A histidine on a strand of the target, very short patch repair endonuclease from Eubacteriales, sits at the heart of this site, where a nanobody loop pairs with its backbone and lies against it. Every structure and effect described here is computed, by comparing predicted interfaces, and none is measured.

Target: MRYRKNYKKLPGTPDIAITKYRIAIFCDSEFFHGYNWEIKKQKLGHNREYWIKKIERNMARDRENNFKLIAMDWIPMHFWGQEIQKHTGECVQAVEDLIFELQMSQFDVMISGTRDYIEDIKL

Starting nanobody: QVQLQESGGGLVQAGGSLRLSCAAAGRTSIIVSMGWFRQAPGKEREFVGTMLWSLTLTYYADSVKGRFIISRDNAKNTVYLQMNSLKPEDTAVYYCAAATSFSIGLSYVDYWGQGTQVTVSS

Modelled complex:
């Protein structure tokens, strides 16, 4: 299975693009992309107004890029850095599960190499 | 724009069942996943479960696995939460959520419903 790192041909430059199944994978930093934003927004200290504007702009940009990908028949998939670090196996399994579901909907029986590619992606 | 409307909340005795509904309206073609969160008094909103909109792929929080089932009716643009074997600790406001991406635990939410109260009495 082929994948591309930092694929600039797609909206948002996904960290990993699985071109056969049109899966665009984003690995997002919690601070810059608004993890738990309702609570974190209240806890911001120094330069509060600057960071609120910047983070909310990033969140809006993420959503806009998702819209563009969906219009191109791509599936945007997002993982937080914490999920990747603490739950790596679950992240890999989620990608494998998505690929399996897409293969069944396309009647594609070429599964034998898929696991090796996913483990090589190193989410 | 997407608008989400929950229904089906109420009072139920422990061990009982309840089915929540969430109808999506507006630009539903941009929805990739839908699911449910809940918030008990004095606690943070927590993930319950999610479904990939166009497929059958689902994920659940450990606390509800085997008891709660997410399903959909594409003709009605509606996702359901069937809650079985309810416990008093399931008492919370339940929120429908929709996202324009797929994520584990629906950790990215673009649209929220208004919430519906579920109360499980002992």
């Amino acid at each position: 299975m082929r994948y591309r790192k930092n694929y600039k041909k797609l909206p948002g430059t996904p960290d990993i693009a699985i071109t056969k199944y049109r899966i665009a994978i984003f690995c997002d930093s919690e601070f810059f992309h608004g993890y738990n934003w309702e609570i974190k927004k209240q806890k911001l200290g120094h330069n509060r107004e600057y960071w609120i504007k910047k983070i909310e702009r990033n969140m809006a940009r993420d959503r806009e890029n998702n819209f563009k990908l969906i219009a191109m028949d791509w599936i945007p998939m997002h993982f937080w850095g914490q999920e990747i670090q603490k739950h790596t196996g679950e992240c890999v399994q989620a990608v494998e599960d998505l690929i399996f579901e897409l293969q069944m909907s396309q009647f594609d029986v070429m599964i034998s190499g898929t696991r090796d590619y996913i483990e090589d992606i190193k989410l | 724009q997407v608008q989400l409307q929950e229904s089906g909340g109420g009072l139920v005795q422990a061990g009982g069942s309840l089915r929540l509904s969430c109808a999506a309206a507006g630009r539903t073609s941009i929805i990739v996943s839908m699911g449910w969160f809940r918030q008990a008094p004095g606690k943070e909103r927590e993930f319950v479960g999610t479904m990939l909109w166009s497929l059958t792929l689902t994920y659940y929080a450990d606390s509800v696995k085997g008891r709660f089932i997410i399903s959909r009716d594409n003709a009605k643009n509606t996702v359901y939460l069937q809650m079985n074997s309810l416990k008093p600790e399931d008492t919370a406001v339940y929120y429908c959520a929709a996202a324009t991406s797929f994520s584990i635990g629906l950790s990215y939410v673009d649209y929220w419903g208004q919430g519906t109260q579920v109360t499980v009495s002992s």

Numbering is sequential along each chain and follows no antibody scheme. The histidine is the target's His78, and Phe102 in the binder's CDR3 makes backbone hydrogen bonds with it and with Pro76. The binder's CDR1 rests on the target's Phe67 and Ile70, while CDR2 meets the target helix bearing Asp97, Leu98, Glu101 and Leu102. Each candidate is built from and compared with the reference, the best design so far.

What does S54R do in the binder's CDR2?

Result: The modelled interface improves, and this candidate becomes the reference. Neither serine nor the longer, positively charged arginine holds a steady contact with the target here, so the contacts do not explain the gain.

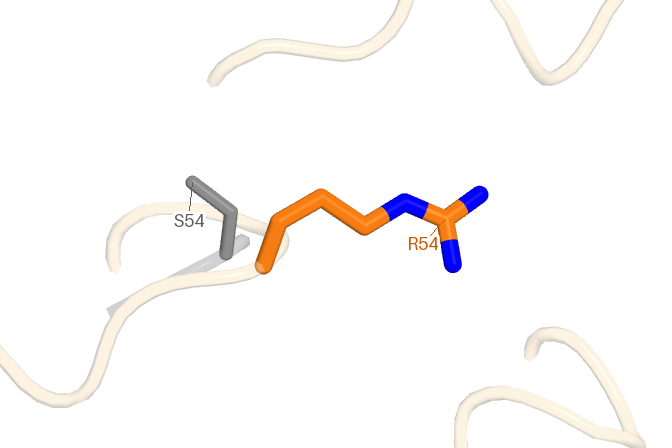
S54R, with the old side chain gray and the new one orange; target residues, blue in close-ups, are too distant to be drawn. Here and below, any dashes link polar atoms that lie close in one sampled model; the discussion ignores those that don't recur across predictions.

How does T100S, which removes a methyl group in CDR3, fare?

Result: The replacement is predicted to be harmless but no help, and the reference keeps Thr100. Both side chains hydrogen-bond to the target's Asn66 and lie against Phe67, which suggests that the methyl group is dispensable.

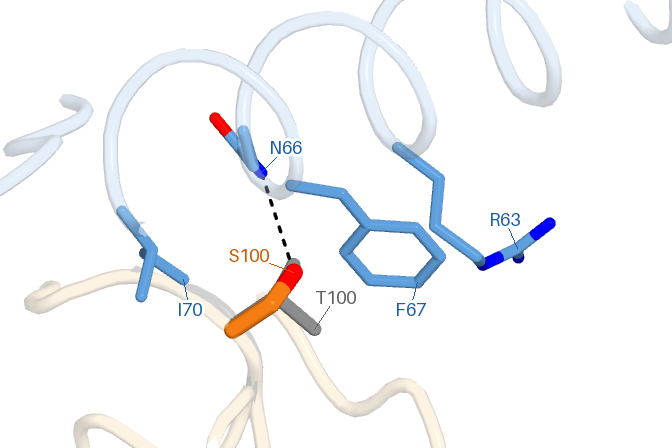
T100S beside the target's Arg63, Asn66, Phe67 and Ile70.

What happens when S103R puts an arginine into CDR3?

Result: The candidate ranks far lower and is dropped. Ser103 only grazes the target's His78, whereas arginine lies against His78 and Trp80 and forms a salt bridge with Asp28. The binder's Leu57 also gains contact with the target's Leu98. However, the binder's Tyr108 loses its hydrogen bond and packing with Asp28, and its Ile104 loses the target's Glu90. Arginine seems to win its salt bridge by displacing a better arrangement.

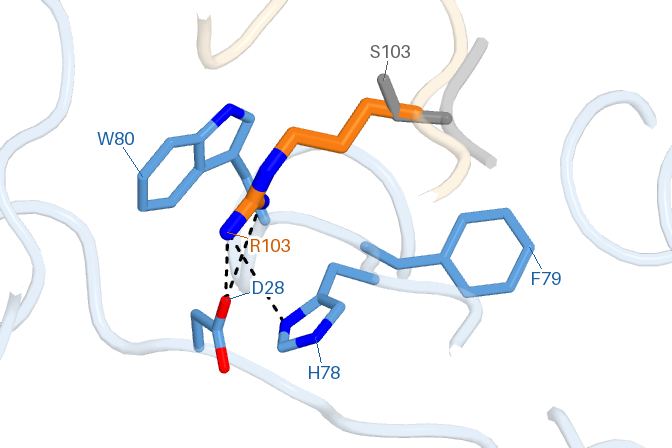
S103R with the target's Asp28, His78, Phe79 and Trp80.

What is the effect of L55N in CDR2?

Result: Predicted affinity is lower, so Leu55 stays. Leucine touches the target's Glu101 and Leu102, while asparagine keeps only Glu101. A polar amide is probably a poor partner for the hydrocarbon side chain of Leu102.

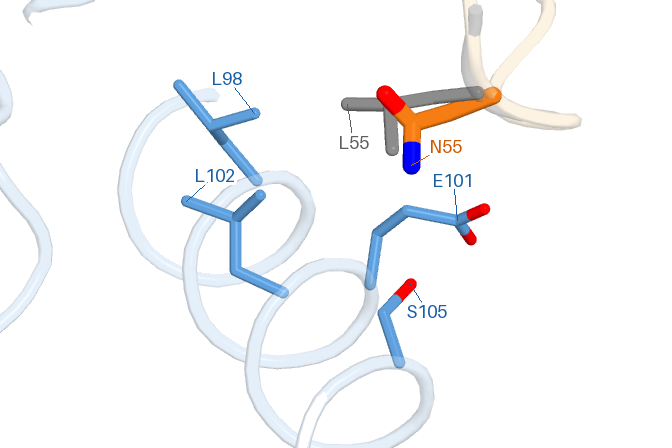
L55N near the target's Leu98, Glu101, Leu102 and Ser105.

And L57P, further along the same loop?

Result: The modelled interface deteriorates, and the reference is unchanged. Leu57 lies across the target's Asp97 and Glu101, but proline reaches only Glu101, and the binder's Phe102 loses contact with the target's Leu98. Proline's short reach, its constraint on the backbone, or both may be responsible.

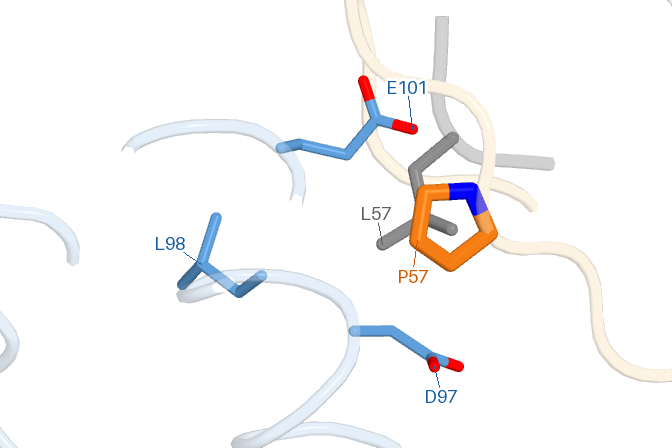
L57P facing the target's Asp97, Leu98 and Glu101.

What does T100D, which adds a negative charge to CDR3, do?

Result: This candidate is predicted to bind much more weakly and is set aside. Aspartate keeps threonine's hydrogen bond to the target's Asn66 and its contact with Phe67, and adds packing against Asn66. Elsewhere, the binder's Thr56 loses a hydrogen bond to the target's Glu101. These changes hardly explain so large a drop; the cost of partly burying a charge beside an aromatic ring is a plausible cause.

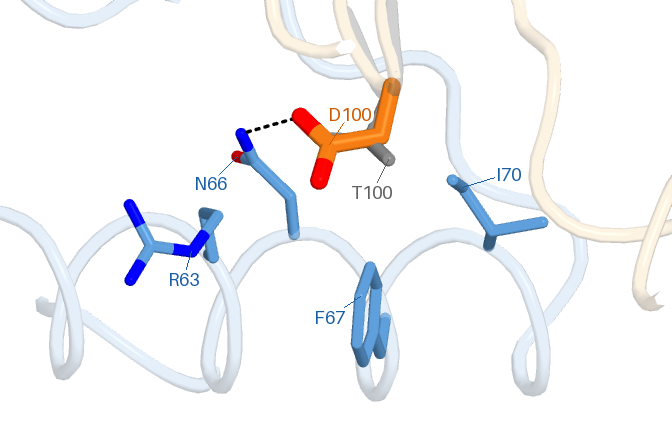
T100D among the target's Arg63, Asn66, Phe67 and Ile70.

How do I30F in CDR1, T56Y in CDR2 and D110L in CDR3 fare together?

Result: The combination is predicted to be very harmful and is not kept. In the reference, Ile30 touches the target's Phe67, Thr56 hydrogen-bonds to the target's Glu101, and Asp110 lies against the target's Arg63. The candidate cannot be placed reliably on the target, so its contacts are unknown. Two bulky rings and the loss of a negative charge near arginine could all contribute, but none can be singled out.

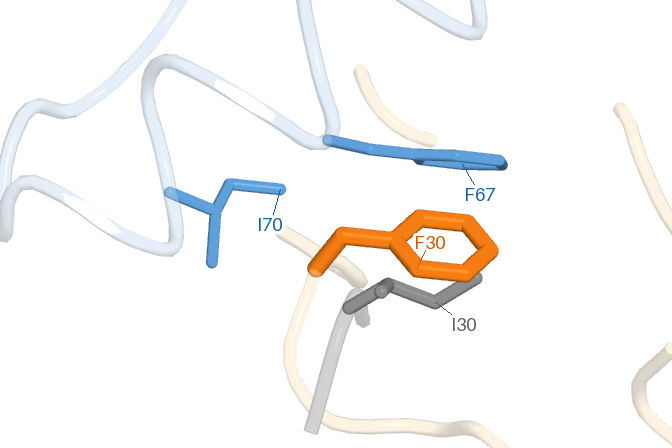
I30F laid onto the earlier design's pose, beside the target's Phe67 and Ile70.

What comes of combining L52V in CDR2 with S103L and S107P in CDR3?

Result: The candidate ranks far below the reference, which stands. Before the replacements, Leu52 and Ser103 only brush the target's Leu98 and His78, respectively, and Ser107 hydrogen-bonds to the target's Trp80. Afterwards, the predicted placement is too uncertain to read. Proline lacks serine's hydroxyl and may reshape the loop, although the other two replacements could matter as much.

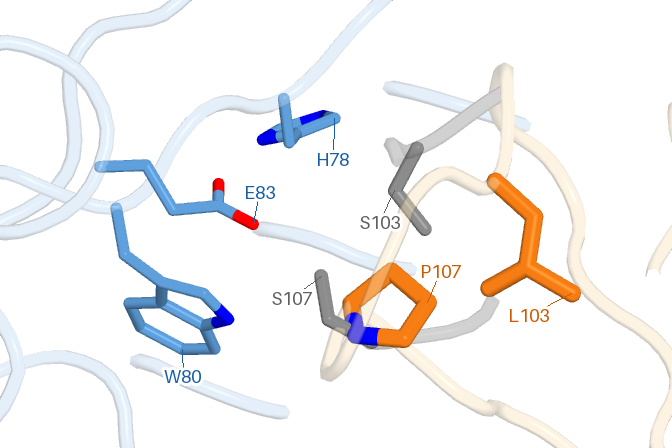
S107P and S103L with the target's His78, Trp80 and Glu83.

What does V109A, a shortening within CDR3, change?

Result: It is predicted to be helpful, and Ala109 joins Arg54 in the reference. Neither valine nor alanine makes lasting contact with the target, and the binder's Ile104 even loses touch with the target's Ala94. The contacts leave the gain unexplained, though an effect on loop shape is possible.

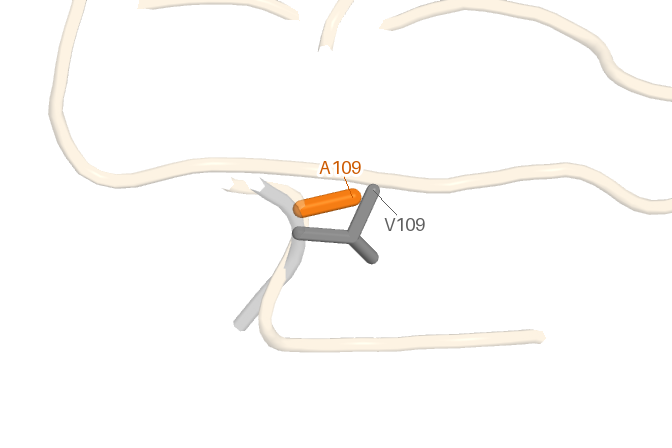
V109A, with no target residue near enough to be drawn.

What about L55V in CDR2 together with T100S and S101T in CDR3?

Result: Predicted affinity is higher, and all three replacements pass into the reference. Val55 retains leucine's contacts with the target's Glu101 and Leu102. Ser100 keeps the hydrogen bond to the target's Asn66 and the contact with Phe67, though it no longer packs against Asn66. Thr101 lies against the target's Pro76 and His78, as serine does, and adds hydrogen bonds to the backbone of both.

Other contacts shift too. The binder's Arg54 now forms a salt bridge with the target's Asp73 and touches Ile75. The binder's Phe102 trades the target's Leu98 for Phe79, and the binder's Thr56 loses its hydrogen bonds to Glu101. The new bonds to the strand are an appealing explanation, but the gain belongs to the set as a whole.

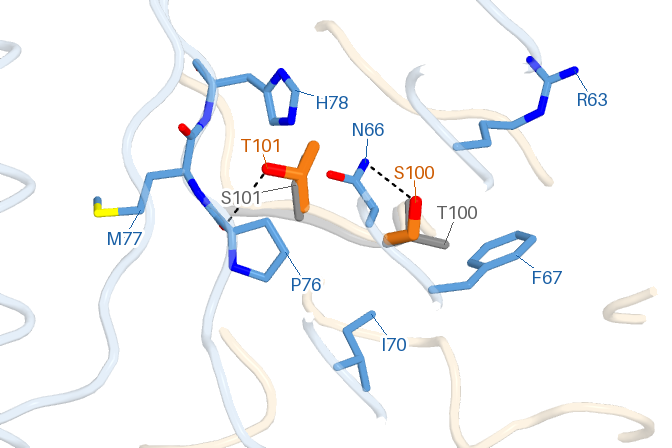
T100S and S101T with target residues including Asn66, Phe67, Pro76 and His78.

How does the interface respond to I104A in CDR3?

Result: The candidate is predicted to bind more weakly, so Ile104 remains. Isoleucine nestles among the target's Phe79, Glu83, Glu90 and Cys91, whereas alanine just skims Glu83. The larger nonpolar side chain probably fills a space between strand and helix that a methyl group leaves empty.

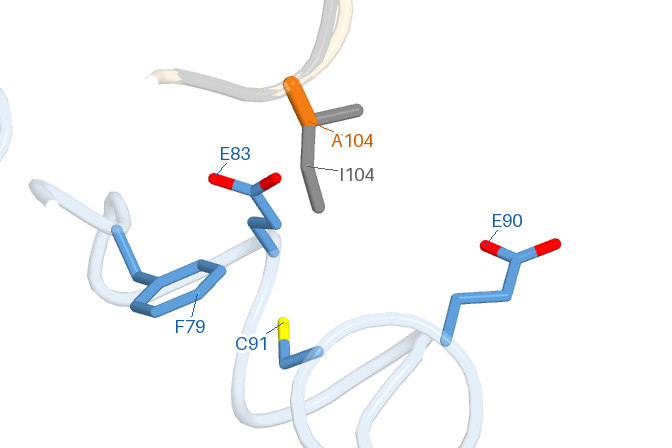
I104A with the target's Phe79, Glu83, Glu90 and Cys91.

What follows from L57I, which moves a side-chain branch in CDR2?

Result: The candidate ranks about level with the reference, which keeps Leu57. Both isomers contact the target's Asp97, Leu98 and Glu101, although the binder's Val55 loses the target's Leu102. Taken with the proline result, this suggests that a sizeable aliphatic side chain matters more here than its exact branching.

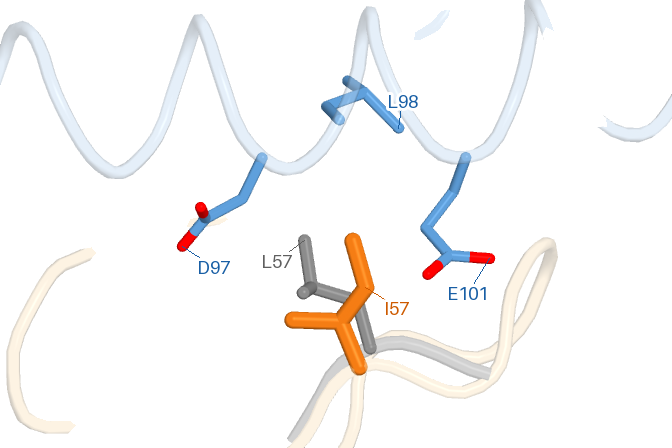
L57I alongside the target's Asp97, Leu98 and Glu101.

What does S29T do in CDR1?

Result: The modelled interface is essentially unchanged, and Ser29 stays. Either residue makes only glancing contact with the target's Ile70, so the extra methyl group appears to have little to engage.

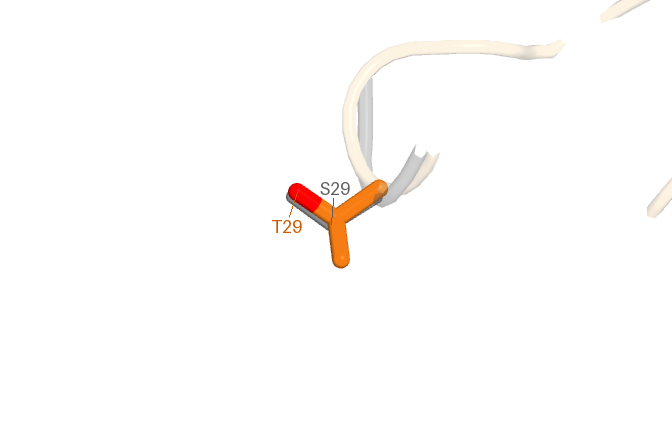
S29T, with no target residue close enough to be shown.

How does R54K, exchanging one positive residue for another in CDR2, fare?

Result: Predicted affinity is about the same, and the reference keeps Arg54. Lysine preserves both the salt bridge with the target's Asp73 and the contact with Ile75. A salt bridge between the binder's Asp110 and the target's Arg63 disappears at no evident cost.

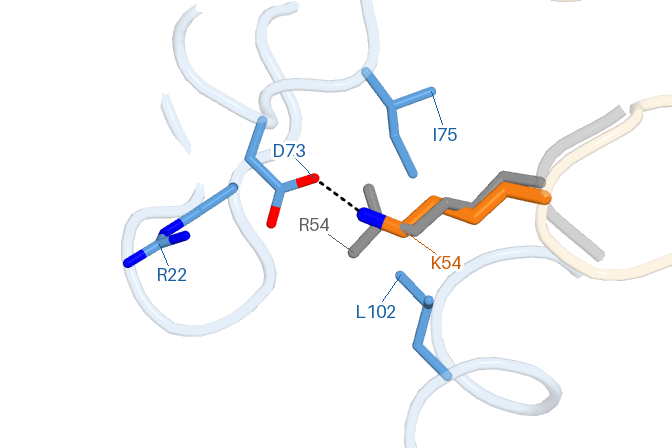
R54K near the target's Arg22, Asp73, Ile75 and Leu102.

What happens when R54S restores the starting serine?

Result: The ranking hardly moves, and the reference stays as it is. Serine gives up the salt bridge with the target's Asp73 and only grazes Ile75, so that bridge appears to add little. Arginine's earlier benefit, which arises without steady contact, may depend on the rest of the sequence.

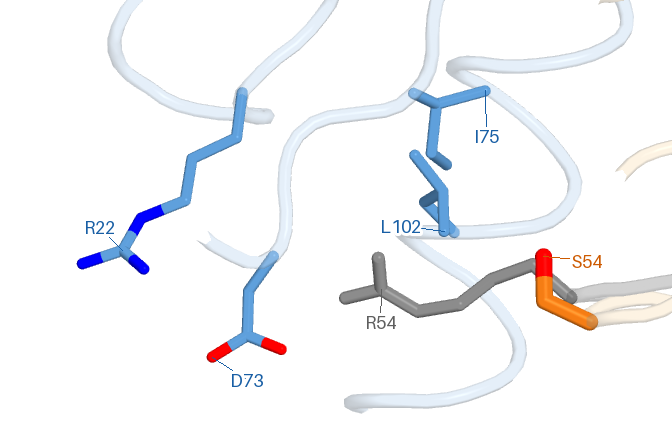
R54S near the target's Arg22, Asp73, Ile75 and Leu102.

Which design is best overall? It is the one carrying S54R, L55V, T100S, S101T and V109A, which ranks far higher than the start and has a confidently predicted interface.

Final nanobody: QVQLQESGGGLVQAGGSLRLSCAAAGRTSIIVSMGWFRQAPGKEREFVGTMLWRVTLTYYADSVKGRFIISRDNAKNTVYLQMNSLKPEDTAVYYCAAASTFSIGLSYADYWGQGTQVTVSS

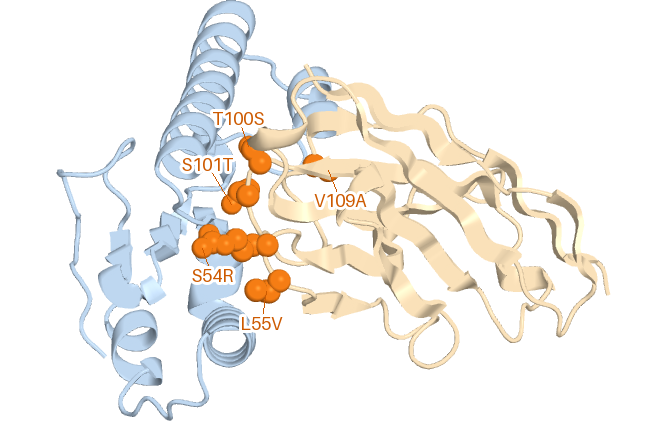
The final complex, with the target pale blue, the binder pale orange and side chains that differ from the start as orange spheres.

What does this target want from a binder? The predictions favor a CDR3 that follows the target's strand from Pro76 to Trp80, with a small, neutral hydroxyl residue at binder position 100 and a large nonpolar one at 104. In the best design, the binder's Thr101 and Phe102 bond to that strand's backbone, while its Ser107 and Tyr108 bond to the target's Trp80 and Asp28, though none of these four is varied alone. In CDR2, the predictions favor aliphatic side chains against the target's helix: leucine or valine at 55, and leucine or isoleucine at 57. Alanine is preferred to valine at binder position 109, while 29 and 54 tolerate the alternatives tried in the best design.

On the binder, the predictions argue against aspartate at 100, arginine at 103, alanine at 104, asparagine at 55 and proline at 57, as well as the combinations I30F/T56Y/D110L and L52V/S103L/S107P. Overall, they favor preserving the hydrogen bonds along the strand and the nonpolar packing around it over adding salt bridges.